Biochemist: The target is a bacterial metal-sulfur cluster assembly factor: MLTREVVVEALEDCYDPEIPVNIVDLGLVYDVRLDGTKVEVDFTLTAPGCGMAYVIRDDIHAKLSAIEGVSDVVVNIVWEPAWTPDRMSENARKALGFG

The starting antibody Fv, numbered sequentially along each chain, is: VH: EVHLQQSGPELVKPGASVKMSCKTSGYFIQLWVIHWMKQSHGKSLEWIGGIQIKNDGTTYNQKFKVRATLTVGRSSSTAYMDLRSLTSEDSAVYYCVRSITFIGDFFDVWGAGTTVTVSS VL: DIVLTQSPGSLTVSLGQRATISCRASESLYAGGINYLHWYQQKPGQSPKLLIYRASHLFFGIPARFNGSGSGTDFALTINPVEADDVATYFCQQERSYPITFGGGTKLEIK

Here is the predicted structure of the unmutated complex.
Amino acid sequence: MLTREVVVEALEDCYDPEIPVNIVDLGLVYDVRLDGTKVEVDFTLTAPGCGMAYVIRDDIHAKLSAIEGVSDVVVNIVWEPAWTPDRMSENARKALGFG
Amino acid sequence: EVHLQQSGPELVKPGASVKMSCKTSGYFIQLWVIHWMKQSHGKSLEWIGGIQIKNDGTTYNQKFKVRATLTVGRSSSTAYMDLRSLTSEDSAVYYCVRSITFIGDFFDVWGAGTTVTVSS
Amino acid sequence: DIVLTQSPGSLTVSLGQRATISCRASESLYAGGINYLHWYQQKPGQSPKLLIYRASHLFFGIPARFNGSGSGTDFALTINPVEADDVATYFCQQERSYPITFGGGTKLEIK
């Protein structure tokens, strides 16, 4: 059964190639929307104009398309609101040495 | 635990050079930029420059570029600053500090500082 | 170089009162939805300690009585209520453009 939790678990395998923390723990995933077998994700980057946007988008698309029961995947790059470090999970914060 | 261990105090004569060290401890050090700050007694901070650990990429404050050289020993995880042609105006505490490349240049971890005293 | 002008140079307040420290930049620090202005506390004989990043974001572990505000060229650090542990010098710092620069500092004292 396709659930938000299944989608989030797949997103936890997605990375910016230069950052050894997954995009969920970095707080880069802004929204996950399910409509039957269709999945839509809004994600951002740590800085505007990063050249990794399409690499990350394509990784998300591939990983979500591999989920059993998914028929369509839309991945949107969003810039508002700007990402801030306080969106990181506690695990990500500790891994980077933020108190 | 993230930590910056700075070398001990230096007492030098005018015209000499000093090389300070800043040993890094932590995770994902390849993402760190090590910056150097000067603070004369009772004064504000001046940024000298920064060096990216992974690629030795450097940026200098033009005020210091002629006399300061930033380097990294990646195998030792240690950043260095060589400051040359010292005068009494160089007597100060020098800090190394870190930032993380994808986050920005605000400085969450500071070394304890290296005190440099230039005596005539 | 972007000049940061702090005011006042020193400030004396009673315990439990509000302290406000100003930082004015010679150029806008705002770009791409971000204000590139940060605040530090430095107690005598110690290294600076990060309080606020990007004008208004409380750094992890910093008490909520510290608050940053402002945008563009005009920024403020507010401490409310002031506690004995807050006796220190406070600095603003910009990273909008190189060279990175700091304000001249504001010394906070308790009467």

Structural biologist: Every structure and binding outcome here is a prediction from a modeled interface, not a measurement.

Biochemist: What would you anticipate from heavy-chain I103->L with light-chain Y53->W/F59->M?

Structural biologist: A decline in predicted binding. Heavy-chain L103 reaches beyond target F98 to W83, P85 and M88, and light-chain M59 stays on target F98. But light-chain positions 53 and 54 lose their hydrogen bonds to the target backbone at D86 and W83, which may outweigh the extra packing.

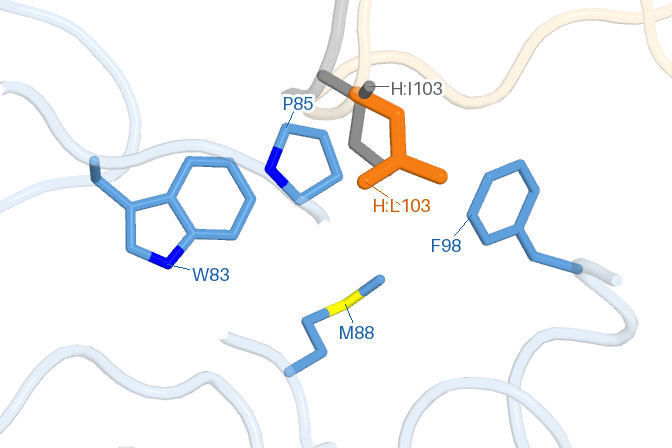
Heavy-chain I103->L beside target W83, P85, M88 and F98, with the old side chain gray, the new one orange and target residues blue. These views use one predicted model apiece and draw its polar contacts as dashes; the description keeps to bonds found in a majority of the models.

Biochemist: What does heavy-chain R98->M/F102->M with light-chain R54->V do to affinity?

Structural biologist: It lowers predicted affinity sharply, leaving no reliable model of the complex. Both arginines normally donate hydrogen bonds to the target backbone, which methionine and valine side chains cannot do. Heavy-chain F102 normally nestles among target I19, L26, T46 and L96. Any of these losses could matter.

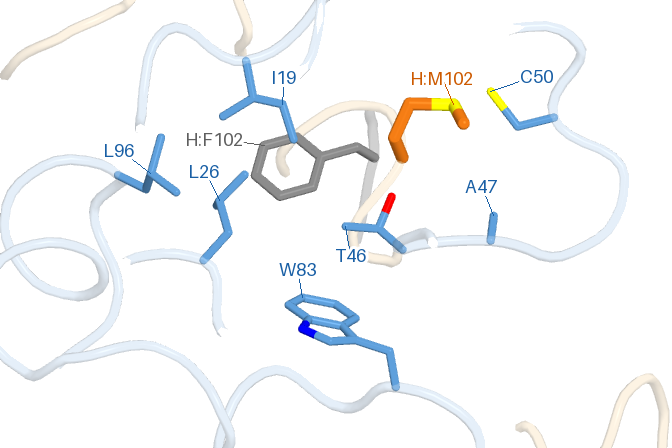
Heavy-chain F102->M among target I19, L26, T46, W83 and L96.

Biochemist: Does heavy-chain F106->M disrupt association?

Structural biologist: No, it is predicted to promote association, and this becomes the working design. This CDR-H3 position shifts from target P85 to F98, while heavy-chain I103 picks up the proline. A flexible methionine may let the loop settle better than a rigid ring does.

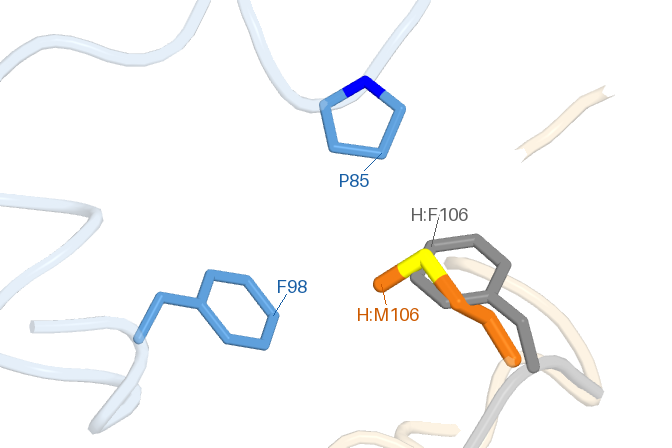
Heavy-chain F106->M beside target P85 and F98.

Biochemist: Would you keep or drop heavy-chain K54->N/I103->R with light-chain H57->L?

Structural biologist: Drop it; predicted binding suffers badly, and the antibody's placement becomes uncertain. In the working design, heavy-chain K54 forms a salt bridge with target E18, light-chain H57 touches target T84, and heavy-chain I103 lies against target W83, P85 and F98. Removing the bridge and putting a charge in that nonpolar patch are both plausible costs.

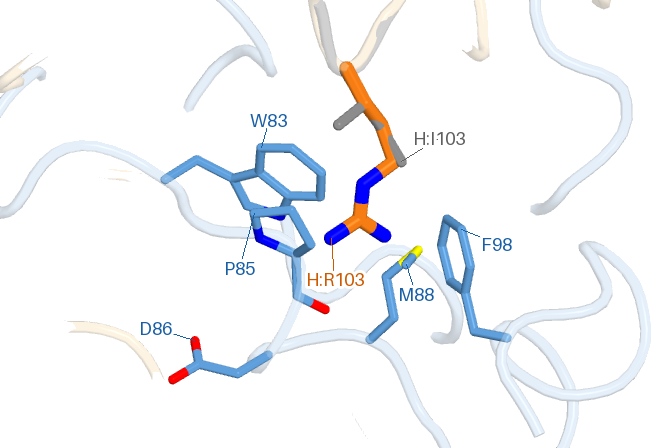
Heavy-chain I103->R, overlaid on the earlier design's pose, near target W83, P85, M88 and F98.

Biochemist: Is light-chain G32->S/Y53->L/F59->L a stronger binder?

Structural biologist: No, it is predicted to be weaker. Light-chain S32 gains contact with target P48, and L59 reaches target G99. Light-chain L53 lies against target P85 and F98 but lacks the hydroxyl to bond to the D86 backbone. That loss is a reasonable suspect, though it isn't isolated.

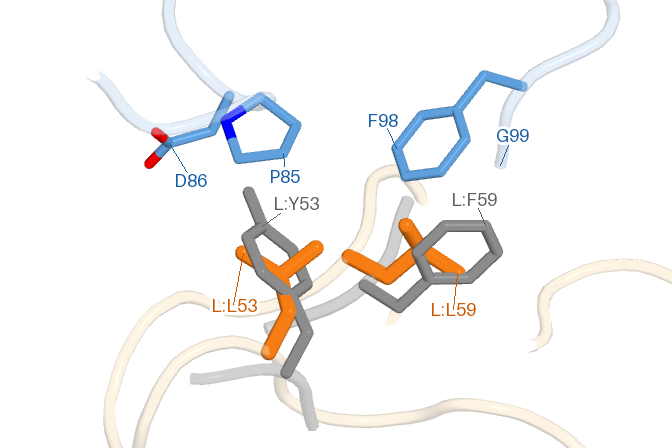
Light-chain Y53->L/F59->L beside target P85, D86, F98 and G99.

Biochemist: What would you expect from heavy-chain Y27->F?

Structural biologist: A decline in modeled binding. This CDR-H1 tyrosine only grazes target A95, and phenylalanine makes no lasting contact, so direct contacts explain little. Removing the hydroxyl may shift its surroundings: heavy-chain F28 loses target A95, and heavy-chain I100 loses target L96.

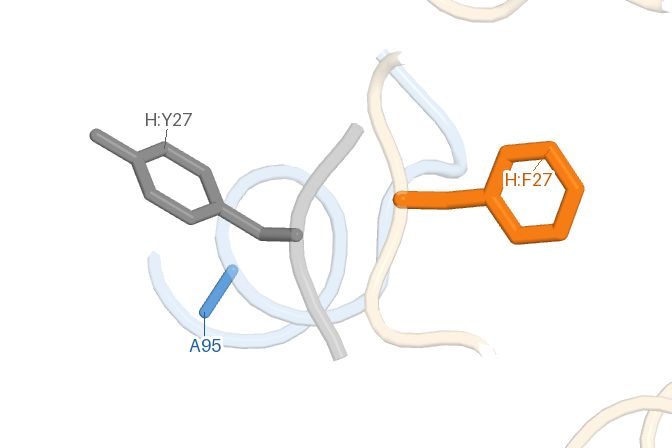
Heavy-chain Y27->F near target A95.

Biochemist: How does heavy-chain R98->W/F102->L/D108->Q affect affinity?

Structural biologist: Predicted affinity falls steeply, with no trustworthy pose to inspect. Three CDR-H3 contacts are altered together: the arginine's bond to the target L96 backbone, the phenylalanine's fit around target I19 and L26, and the aspartate's contact with target F98. Their contributions can't be separated.

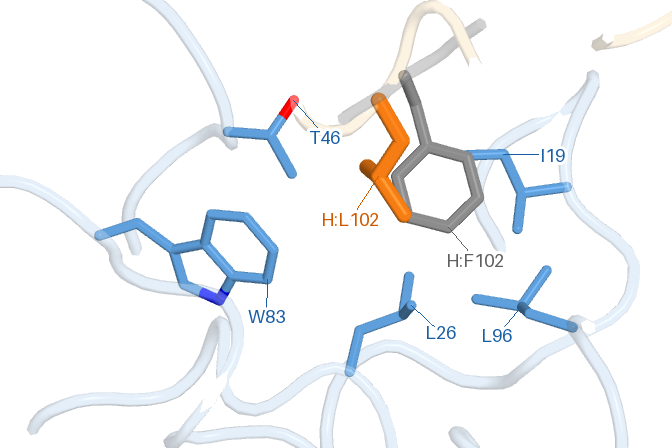
Heavy-chain F102->L among target I19, L26, T46, W83 and L96.

Biochemist: Does heavy-chain F28->L/I103->V with light-chain G33->E disrupt association?

Structural biologist: No, predicted association is about the same, so the working design stands. Heavy-chain L28 loses target P20, heavy-chain V103 loses target W83 and P85, and light-chain E33 touches the like-charged target E80. These changes look unfavorable, and the contacts don't explain why they are tolerated.

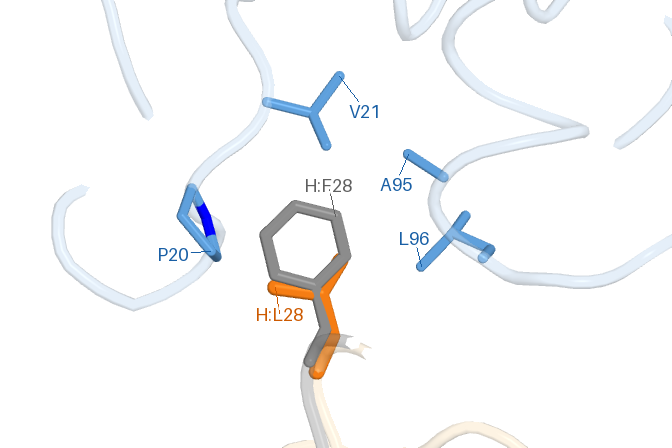
Heavy-chain F28->L beside target P20, V21, A95 and L96.

Biochemist: Would you keep or drop heavy-chain Y27->R with light-chain R54->L/F59->Y?

Structural biologist: Keep it; predicted binding improves, and all three join the working design. In light-chain CDR-L2, L54 trades a bond to the target W83 backbone for packing against T84. Light-chain Y59 holds target F98 and adds a hydrogen bond to the G99 backbone. Heavy-chain R27 only skims target A95, while heavy-chain R98 gains a bond to the target G97 backbone. The new bonds may help, but no single substitution can take the credit.

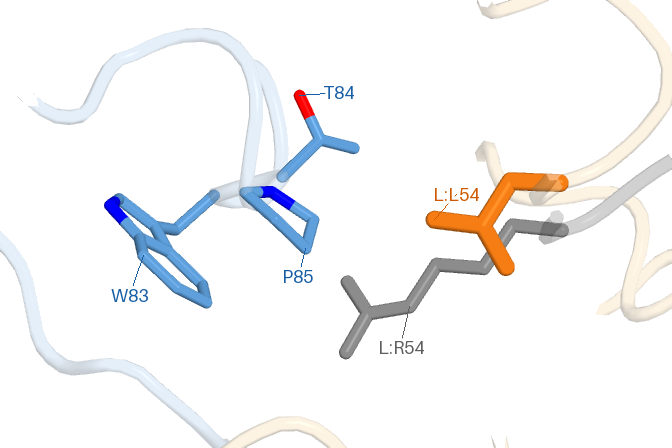
Light-chain R54->L beside target W83, T84 and P85.

Biochemist: Does heavy-chain F102->R make a stronger binder?

Structural biologist: No, a far weaker one in the prediction. Arginine forms a salt bridge with target E18 and touches C50, but abandons I19, L26, T46, W83 and L96. One charge pair apparently can't pay for vacating that largely hydrophobic pocket.

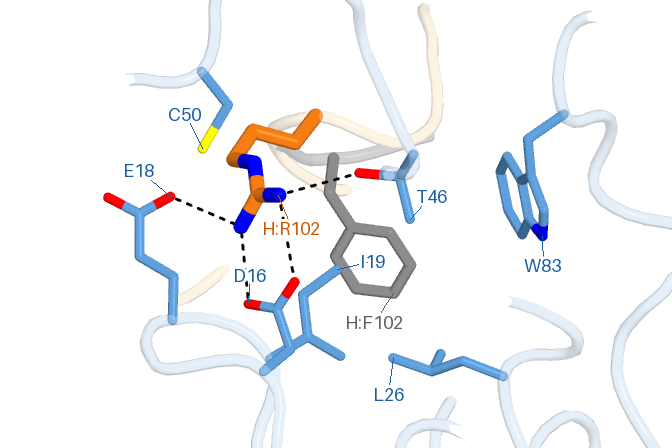
Heavy-chain F102->R near target E18, I19, L26, T46, C50 and W83.

Biochemist: What would you anticipate from heavy-chain F28->I?

Structural biologist: Essentially no change in predicted binding, so the working design stays. Isoleucine covers target P20 and A95 as phenylalanine does, suggesting that this spot doesn't need an aromatic ring.

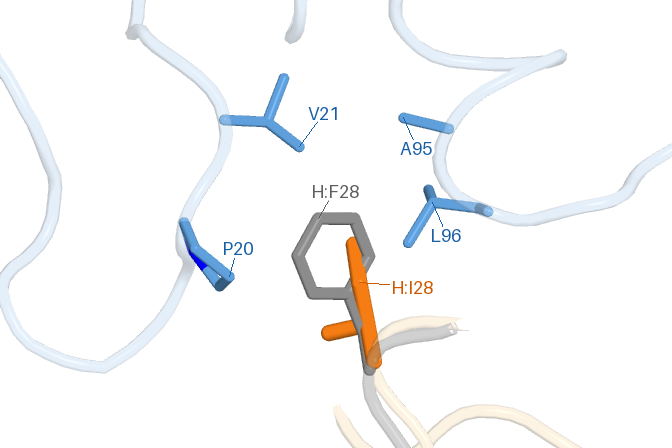
Heavy-chain F28->I beside target P20, V21, A95 and L96.

Biochemist: What does heavy-chain F28->I/Q30->E with light-chain F60->W do to affinity?

Structural biologist: It raises predicted affinity, and all three carry forward. The larger ring of light-chain W60 keeps target R93 and F98 and also reaches P85. Heavy-chain E30, like the glutamine, hardly meets target P20. Since heavy-chain F28->I is neutral alone, the tryptophan is the likeliest contributor, though the glutamate can't be excluded.

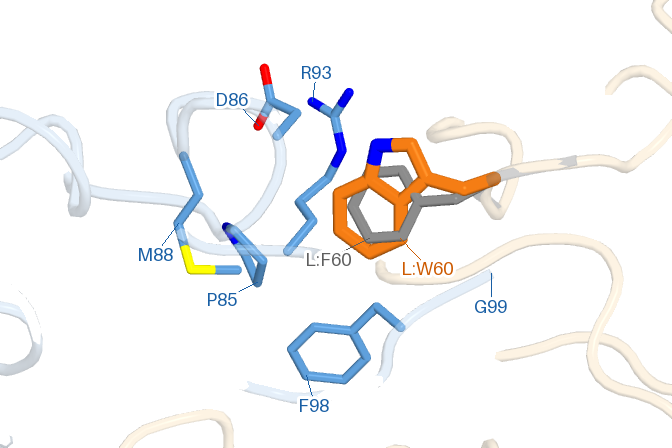
Light-chain F60->W beside target P85, R93 and F98.

Biochemist: Does light-chain L54->R/Y59->F/W60->F disrupt association?

Structural biologist: Yes, modeled association weakens. Restoring the starting CDR-L2 recovers hydrogen bonds to target W83 and D86 but forfeits those to the G97 and G99 backbone, and heavy-chain I103 loses target M88. This supports the newer light-chain residues as a group.

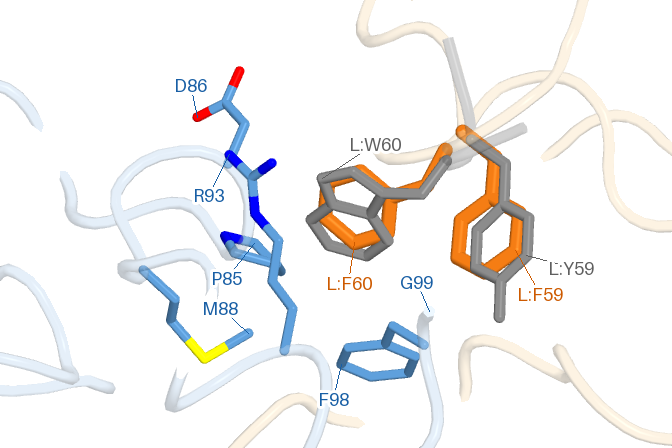
Light-chain Y59->F/W60->F near target P85, D86, R93, F98 and G99.

Biochemist: Would you keep or drop heavy-chain L31->S?

Structural biologist: Drop it; binding is expected to suffer. This CDR-H1 leucine lightly brushes target E18, P20 and L96, whereas serine brushes only P20. Heavy-chain F102 also loses target W83, so leucine's bulk may support the packing nearby.

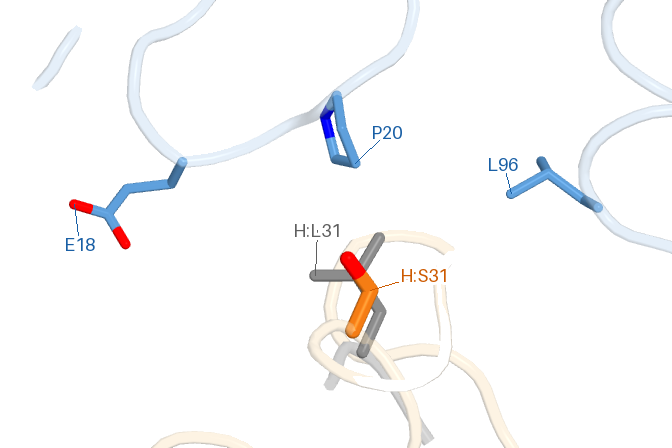
Heavy-chain L31->S near target E18, P20 and L96.

Biochemist: Is the heavy-chain F102->Y design a stronger binder?

Structural biologist: No, it is computed to be weaker. Tyrosine keeps target I19 and hydrogen-bonds to E18, with its backbone bonding to T46, but it no longer packs against L26, T46, W83 or L96. As with arginine, a polar tip seems to draw the side chain out of the pocket.

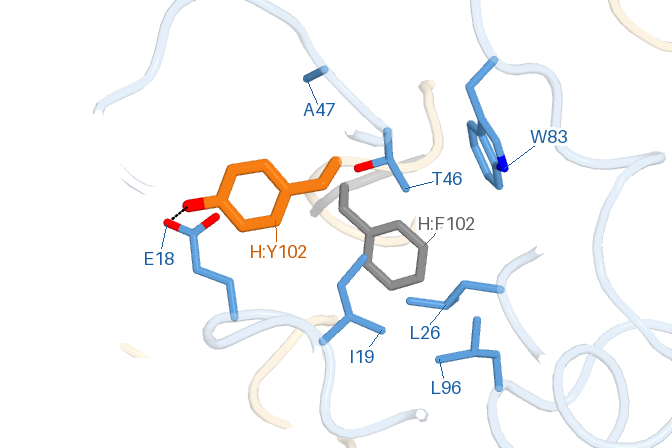
Heavy-chain F102->Y among target E18, I19, L26, T46, W83 and L96.

Biochemist: What would you expect from heavy-chain R98->L/F102->T/D108->A?

Structural biologist: A large decline in predicted binding. Leucine loses the bonds to the target L96 and G97 backbone. Threonine bonds to target T46 through its backbone but packs against only I19, probably being too small for the pocket. Alanine still touches target F98, so the other two look more costly.

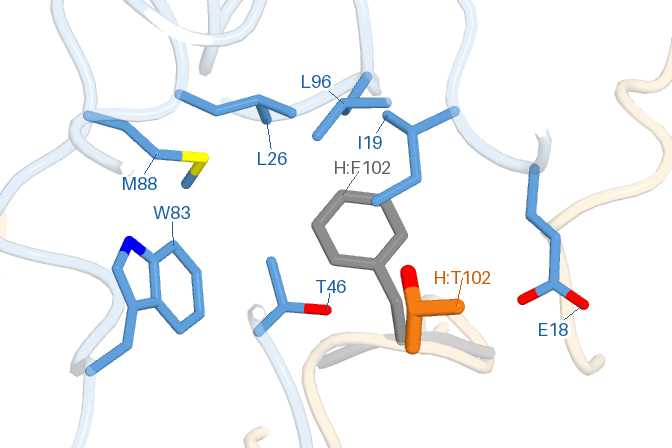
Heavy-chain F102->T among target I19, L26, T46, W83 and L96.

Biochemist: Which design is best overall?

Structural biologist: The one carrying heavy-chain Y27->R/F28->I/Q30->E/F106->M and light-chain R54->L/F59->Y/F60->W. Its interface is confidently modeled, and it is predicted to bind far better than the start: VH: EVHLQQSGPELVKPGASVKMSCKTSGRIIELWVIHWMKQSHGKSLEWIGGIQIKNDGTTYNQKFKVRATLTVGRSSSTAYMDLRSLTSEDSAVYYCVRSITFIGDMFDVWGAGTTVTVSS VL: DIVLTQSPGSLTVSLGQRATISCRASESLYAGGINYLHWYQQKPGQSPKLLIYLASHLYWGIPARFNGSGSGTDFALTINPVEADDVATYFCQQERSYPITFGGGTKLEIK

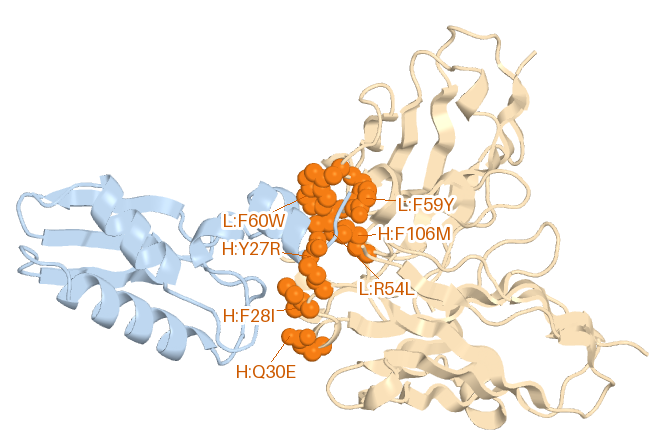
The final complex, with the target pale blue, the binder pale orange and side chains that differ from the start as orange spheres.

Biochemist: So what does this target want from a binder?

Structural biologist: The predictions favor a hydrophobic CDR-H3. Heavy-chain F102 fills the pocket of target I19, L26, T46, W83 and L96, and every design replacing it fares worse. Heavy-chain I100, I103 and M106 gather around target F98, with methionine preferred to phenylalanine at 106.

Around that core, they favor hydrogen bonds to the target backbone: heavy-chain R98 to target L96 and G97, light-chain Y53 to target D86, and light-chain Y59 to target G99. Light-chain L54 and W60 add packing at target T84 and P85. The evidence for these five positions comes from combined substitutions.

In the heavy chain, position 28 accepts isoleucine as readily as phenylalanine. The predictions argue against phenylalanine at 27, serine at 31, probably a charge at 103, and above all a polar or charged side chain at 102, even one that gains a bond to target E18.